# Mutating a nanobody against spermidine synthase

The target was spermidine synthase: MEIKIDVPVGKKGIWEIDEFEISERQAQEFNMRALFQFSSSNSDRRVEAGTYKRLVRDGKDTIMSNTPAEINDCAHFIRMAHGKVLINGLGLGVVLTAILKKKEIKSVVVIEKEKDVIDLVAPTFKDKRLTIINEDAYEYKPPKGERYDFVWHDIWDDLCSDNLELMGKLHRKYGRRTSWQDSWGKLICLHQRTR

The starting nanobody, numbered sequentially along its chain, was: QVQLVESGGGLVQAGGSLRLACIASGRTSSIHVMAWFRQAPGKEREFVAAIVRKDGNTYYGESVKGRFTISRDNAKNTVYLQMNRLKPEDTAVYFCAAAGKTRNPSLFPFYVSFWGQGTQVTVSS

A model of the two together, with the target as the first chain:
Amino acid sequence: MEIKIDVPVGKKGIWEIDEFEISERQAQEFNMRALFQFSSSNSDRRVEAGTYKRLVRDGKDTIMSNTPAEINDCAHFIRMAHGKVLINGLGLGVVLTAILKKKEIKSVVVIEKEKDVIDLVAPTFKDKRLTIINEDAYEYKPPKGERYDFVWHDIWDDLCSDNLELMGKLHRKYGRRTSWQDSWGKLICLHQRTR
Amino acid sequence: QVQLVESGGGLVQAGGSLRLACIASGRTSSIHVMAWFRQAPGKEREFVAAIVRKDGNTYYGESVKGRFTISRDNAKNTVYLQMNRLKPEDTAVYFCAAAGKTRNPSLFPFYVSFWGQGTQVTVSS
């Protein structure tokens, strides 16, 4: 799955959006390692040569990219989503770009704790269905009685089994508010815990 | 804010062994992955090996798998590269590298944050 994003390169505070290239040789080398590292998971973490964007924190942490590997982590949610949607985490707006192309989406609420990320990413989106809220996903309180058709949790900056406990907090929070929810990287983290 | 200093390079006969070390200093709490790359004259930098500090998982380039071993000593903020059964094609400048947090550790060679100055390894036939 390929998703082009219109979010411009730029910098705000410790946050930066820039571009990078992956050569054919780099993609082949990466894919060989990924085949052996993730072969027992349901995740397709391969990449293709091309030019991509990334979100960088503090000059050193690559928080998100629009590479095929990271898009494929979200592919099931993107295909299934319809109706009223809540997303925890804005990132580069990759998931948001994809789902807002779908006419069956009635509304999207995005919770993002980093004001500077909102300032970099949100201006690209001019859709009446979209609301972006600057709050911590764990602290945000949805309006009383609000329900969602789909809830997606994507606030973690690495693949670590410690994230499973935090995912559980969000799943309990939305358990009576939605019939469908999932978290970025959950299956990979479950496989890492059993190894 | 992070400095990486390599040591242990030198001249060795084919079939021999060397052990490289990389000492990290400065804001080392920001390091989540440490790695080795190498560059022969006129060629691009090539991934050699990596170790993730949090879980200790290791990764190897195909050309060195089975011959090289990356390891760490967290008390000394040091990573090592044990190079066995060296070949003339292993001749290169070896660079220590470090990266911050990433959601895709198998992409970390594309996201290196800090580089060392390099140490020369020469393997004679």

Every structure and binding outcome described here came from computational prediction, not measurement.

## 1. Tyr111Glu

Variant Tyr111Glu behaved, in prediction, as a weaker binder than the starting design, our first incumbent. In the binder's CDR3 loop, Tyr111 had rested against target Phe20 and Thr62. With glutamate, no reliable binding arrangement emerged, perhaps because that aromatic packing was lost. The starting design stayed.

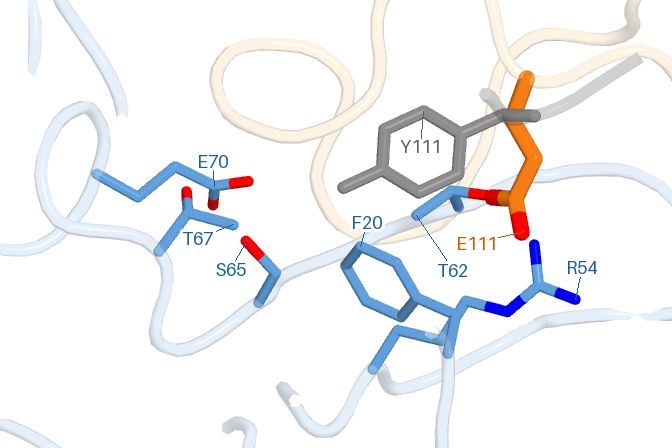
Tyr111Glu is overlaid on the earlier pose near target Phe20, Arg54 and Thr62, with the old side chain gray, the new one orange and target residues blue. These views use one predicted model apiece and draw its polar contacts as dashes; the text counts only contacts that most of the models share.

## 2. Phe108Met/Phe110Tyr

Phe108Met/Phe110Tyr was flagged for a predicted affinity gain and became the incumbent. In CDR3, Phe108 had lacked a stable contact, and Met108 only grazed target Arg33. Tyr110 kept its predecessor's packing on target Ile22 and Gln26, exchanged Phe30 for Phe20, and added a backbone hydrogen bond to Arg54. Better seating of the loop was plausible, but neither mutation could be credited alone.

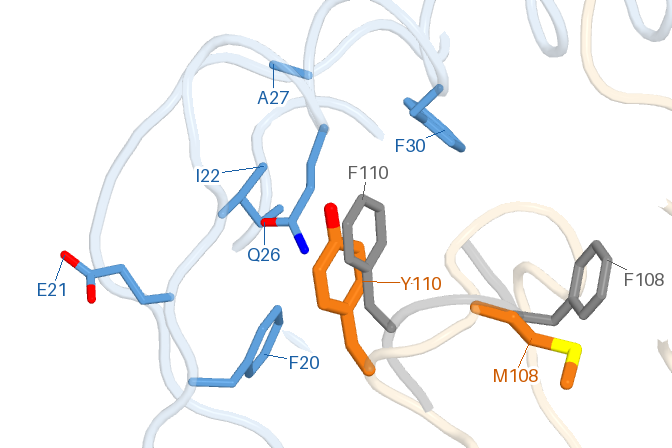
Phe108Met/Phe110Tyr is shown with target Phe20, Ile22, Gln26 and Phe30.

## 3. Ser30Gly/Tyr110Trp

Applied to the incumbent, Ser30Gly/Tyr110Trp was predicted to be roughly binding-neutral and was not kept. In CDR1, glycine reduced Ser30's packing on target Lys60 to a glancing touch. Trp110 preserved the tyrosine's contacts and also reached target Phe30. The patch apparently had room for a larger ring, although a gain and a loss could have cancelled.

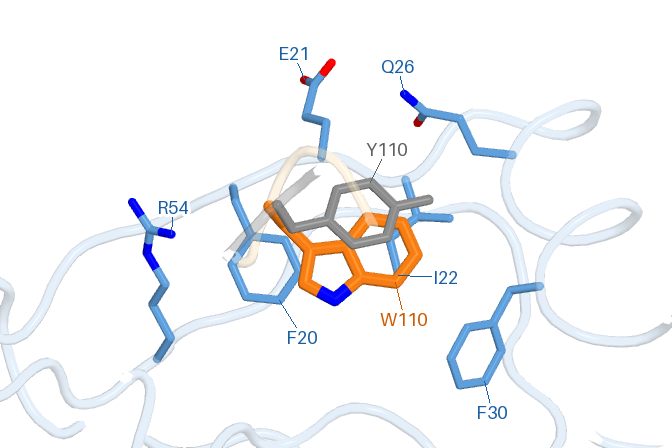
Tyr110Trp is shown with target Phe20, Ile22, Gln26, Phe30 and Arg54.

## 4. Tyr111Leu

When Tyr111Leu was introduced, the computed verdict for binding was impairment. The incumbent's Tyr111 packed on target Thr62 and hydrogen-bonded to Glu70. Leucine lay against target Phe20, Arg54 and Thr62 but could not form that bond. The pose also shifted, and the binder's framework lost packing on target Met32 and Arg33, which may have contributed. Tyrosine stayed.

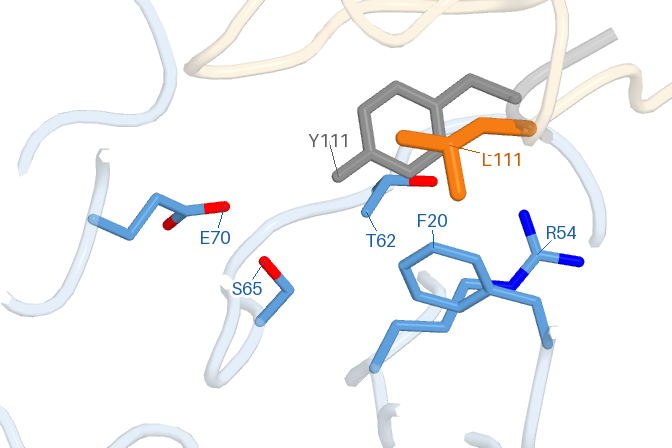
Tyr111Leu is shown with target Phe20, Arg54, Thr62 and Glu70.

## 5. Ser113Ala

When we introduced Ser113Ala, what we saw was looser predicted binding. Ser113, late in CDR3, both packed on target Lys60 and hydrogen-bonded to its backbone. Alanine kept only the packing, suggesting that the hydroxyl helped fasten the loop to this target strand. Serine was retained.

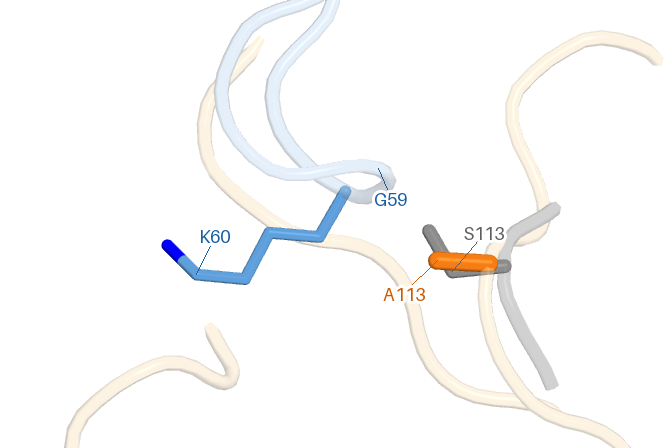
Ser113Ala is shown with target Gly59 and Lys60.

## 6. Pro105Ile

The Pro105Ile change seemed to hurt predicted binding badly and was dropped. Pro105 in CDR3 had no persistent target contact, yet the mutant could not be docked with confidence. Lost contacts did not explain this. Isoleucine, which branches close to the backbone, may have suited the loop's shape poorly.

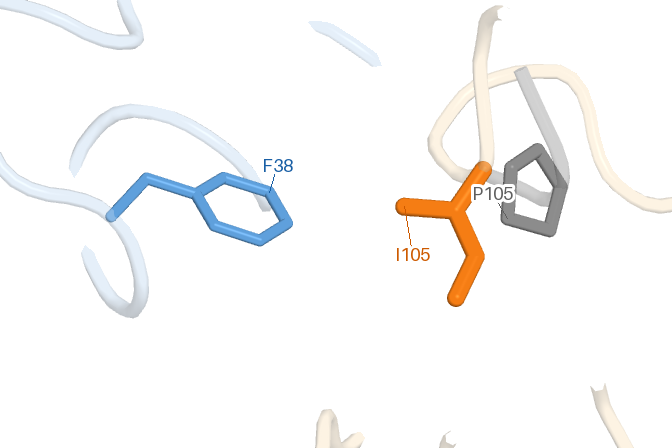
Pro105Ile is shown with target Phe38.

## 7. Gly100Trp/Pro109Leu

Variant Gly100Trp/Pro109Leu behaved as a severely compromised binder in the modelling and was discarded. Within CDR3, Gly100 had made a backbone-to-backbone hydrogen bond with target Lys60, while Pro109 only brushed Gln26. No dependable pose remained. Tryptophan may have crowded the close backbone approach, or removing proline may have loosened the loop.

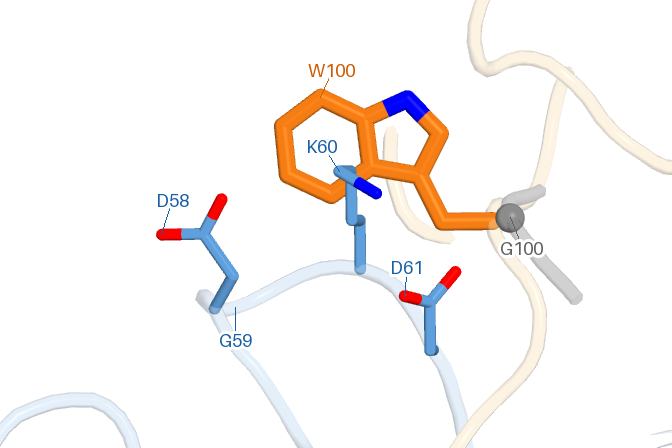
Gly100Trp is overlaid on the earlier pose near target Asp58, Gly59, Lys60 and Asp61.

## 8. Tyr59His/Lys101Gly

Tyr59His/Lys101Gly was flagged for a large predicted affinity loss, leaving the incumbent in place. Tyr59 in CDR2 had packed on target Gln37. Lys101 in CDR3 had lain against target Asp61 and Asp157, with its backbone hydrogen-bonded to Asp61 and Thr62. The mutant had no convincing pose. Glycine's flexibility might have unsettled those bonds, but its effect was not separated from histidine's.

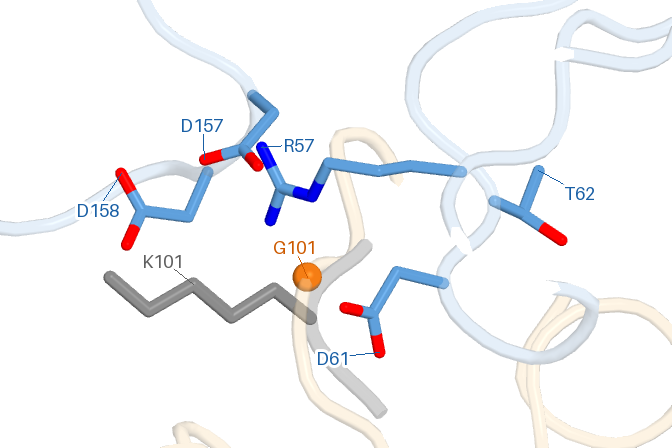
Lys101Gly is shown with target Asp61, Thr62, Asp157 and Asp158.

## 9. Arg103Ile/Tyr110Arg

Applied to the incumbent, Arg103Ile/Tyr110Arg strongly disfavored predicted binding and was rejected. CDR3's Arg103 had formed a salt bridge with target Asp154, hydrogen-bonded to the backbones of Ile63 and Trp156, and packed on Ile63, Glu70 and Trp184. Isoleucine offered neither its reach nor its charge, while Arg110 put a charge where a ring had met target Phe20 and Ile22. Either could explain why no reliable complex emerged.

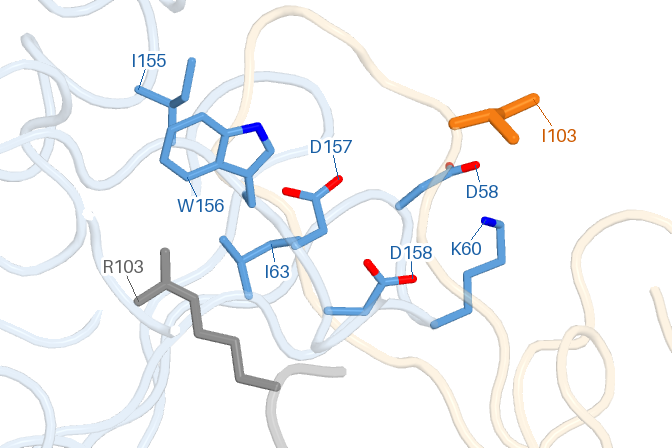
Arg103Ile is overlaid on the earlier pose near target Ile63, Trp156, Asp157 and Asp158.

## 10. Arg103Gln/Asn104Tyr

With Arg103Gln/Asn104Tyr introduced, the computed verdict was severe impairment, and the incumbent stood. The mutant could not be placed confidently. Neutral glutamine could not reproduce the salt bridge to target Asp154, and tyrosine added bulk where Asn104 had packed on target Phe30. Two poor results suggested that Arg103 mattered, although it was never mutated alone.

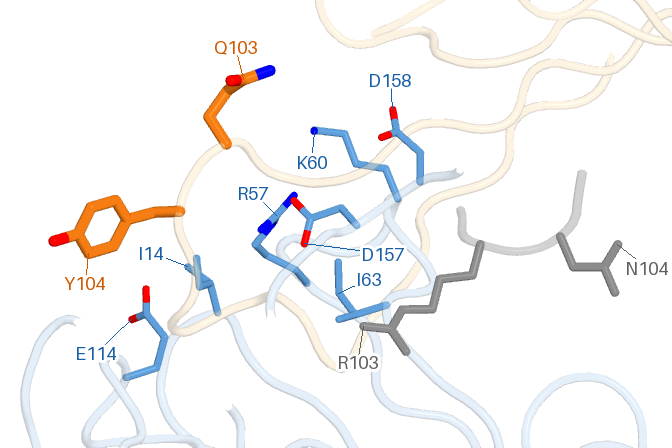
Arg103Gln/Asn104Tyr is overlaid on the earlier pose near target Ile63, Asp157 and Asp158.

## 11. Tyr111Glu

When we introduced Tyr111Glu into the incumbent, we saw much tighter predicted binding, and this mutant took over. Glutamate kept the packing on target Thr62 and lost the hydrogen bond to Glu70. Elsewhere, binder Arg27 gained a salt bridge with target Asp58, and binder Glu46 no longer sat near the like-charged target Glu29.

The local contacts did not explain so large a gain. The same mutation had fared worse before Met108 and Tyr110 were present, so its value evidently depended on its neighbors.

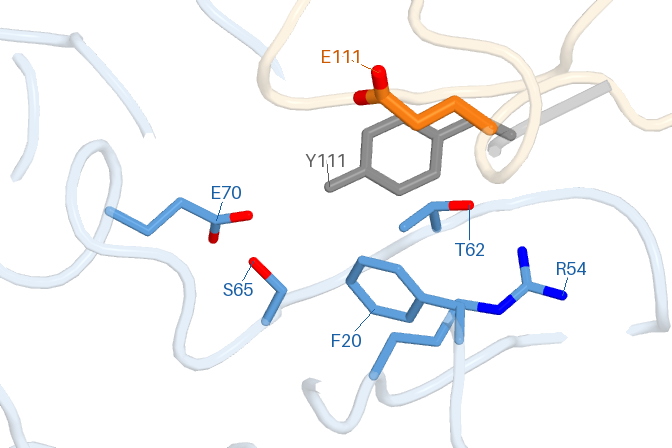
Tyr111Glu is shown with target Phe20, Arg54, Thr62 and Glu70.

## 12. Thr102Asn

The Thr102Asn change seemed to do great harm to predicted binding and was not kept. Thr102 in CDR3 had made a backbone-to-backbone hydrogen bond with target Asp157, and the mutant yielded no trustworthy pose. Asparagine could in principle make that bond too, so threonine's branched side chain may have helped hold the backbone in position.

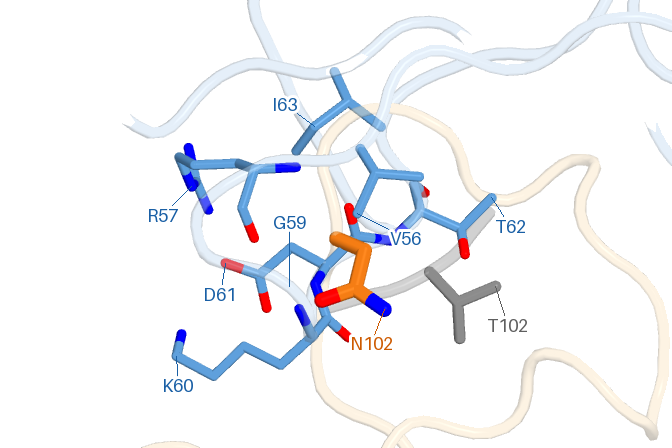
Thr102Asn is overlaid on the earlier pose near target Lys60, Asp61, Thr62 and Ile63.

## 13. Met108Phe

Variant Met108Phe behaved as a much poorer binder in prediction, so methionine stayed. By now, Met108 was nestled against target Ile22, Gln26 and Phe30. Restoring phenylalanine left no stable contact there, and neighboring Leu107 lost its backbone hydrogen bond to target Arg33. A flexible side chain apparently fitted this largely hydrophobic patch better than a rigid ring.

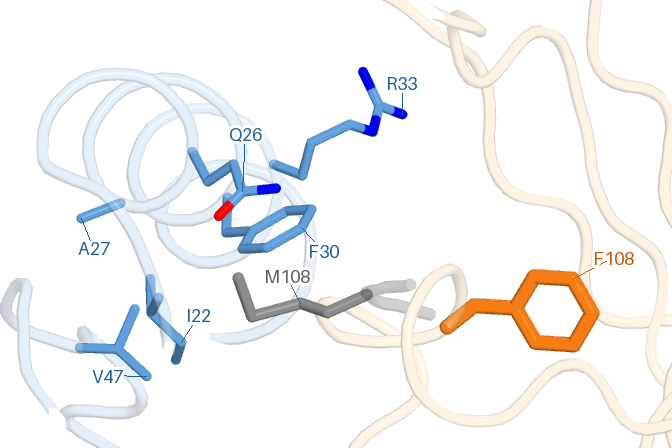
Met108Phe is shown with target Ile22, Gln26, Phe30 and Arg33.

## 14. Arg27Asn/Tyr59Ser

Arg27Asn/Tyr59Ser was flagged as making little difference to predicted affinity and was not adopted. In CDR1, Asn27 gave up a salt bridge with target Asp58 but also removed a positive charge near target Lys60, effects that may have offset each other. Ser59 lost the packing on target Gln37. Both binder positions therefore appeared peripheral.

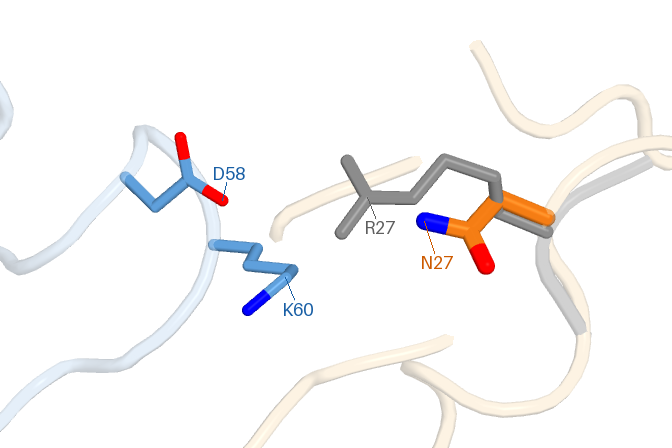
Arg27Asn is shown with target Asp58 and Lys60.

## 15. Lys101Ser/Pro105Leu

Applied to the incumbent, Lys101Ser/Pro105Leu favored predicted binding and was carried forward. Ser101 gave up lysine's salt bridge with target Asp158 and its packing on nearby aspartates, but hydrogen-bonded to the backbone of target Thr62. Where Pro105 had only skimmed target Leu159, leucine packed on both Leu159 and Phe38.

That hydrophobic contact may have helped, though neither mutation was tested alone. Leucine branches farther from the backbone than the isoleucine tried earlier, but the surrounding sequence had also changed.

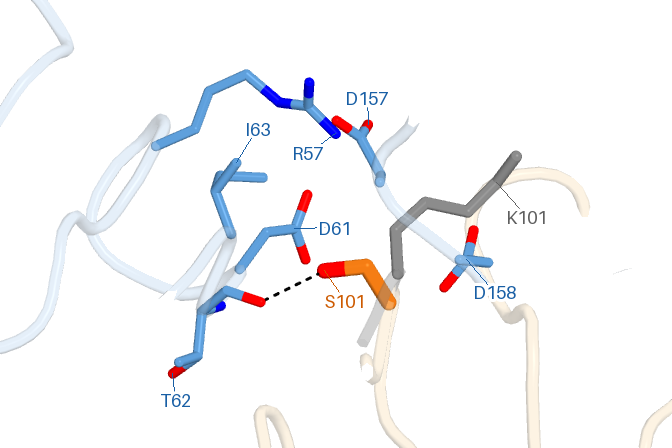
Lys101Ser is shown with target Asp61, Thr62, Asp157 and Asp158.

## What the predictions favored

The best design carried Lys101Ser/Pro105Leu/Phe108Met/Phe110Tyr/Tyr111Glu and was predicted to bind far better than the start, with a confidently modelled interface.

Its sequence was: QVQLVESGGGLVQAGGSLRLACIASGRTSSIHVMAWFRQAPGKEREFVAAIVRKDGNTYYGESVKGRFTISRDNAKNTVYLQMNRLKPEDTAVYFCAAAGSTRNLSLMPYEVSFWGQGTQVTVSS

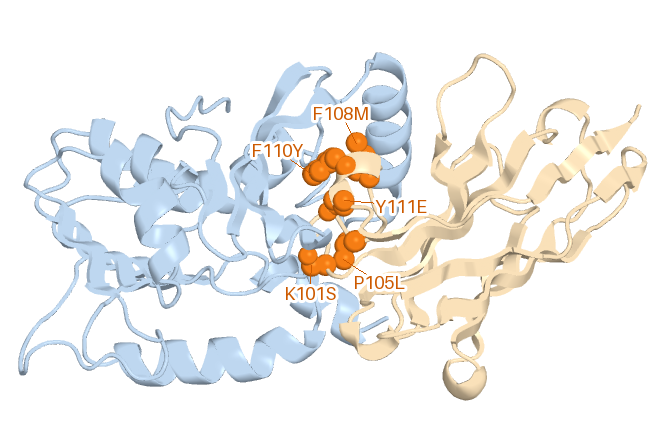
The final complex is shown with the target pale blue, the binder pale orange and the mutated side chains as orange spheres.

CDR3 carried most of the interface. The predictions favored a long, positive arginine at binder position 103, reaching target Asp154 and Trp184. They also favored small hydroxyl side chains at 101 and 113, bonding to the backbones of target Thr62 and Lys60, with Gly100 and Thr102 preserved.

For hydrophobic packing, they favored leucine at binder position 105 against target Phe38 and Leu159, flexible methionine at 108 against Ile22 and Phe30, and an aromatic ring at 110 against Phe20 and Ile22. Glutamate at 111 was favored only once Met108 and Tyr110 were in place.

The binder mutations to avoid, by these predictions, were Thr102Asn, Pro105Ile, Met108Phe, Tyr111Leu and Ser113Ala. Replacing Arg103, enlarging Gly100 or putting glycine at 101 also looked risky, though that evidence came only from paired mutations.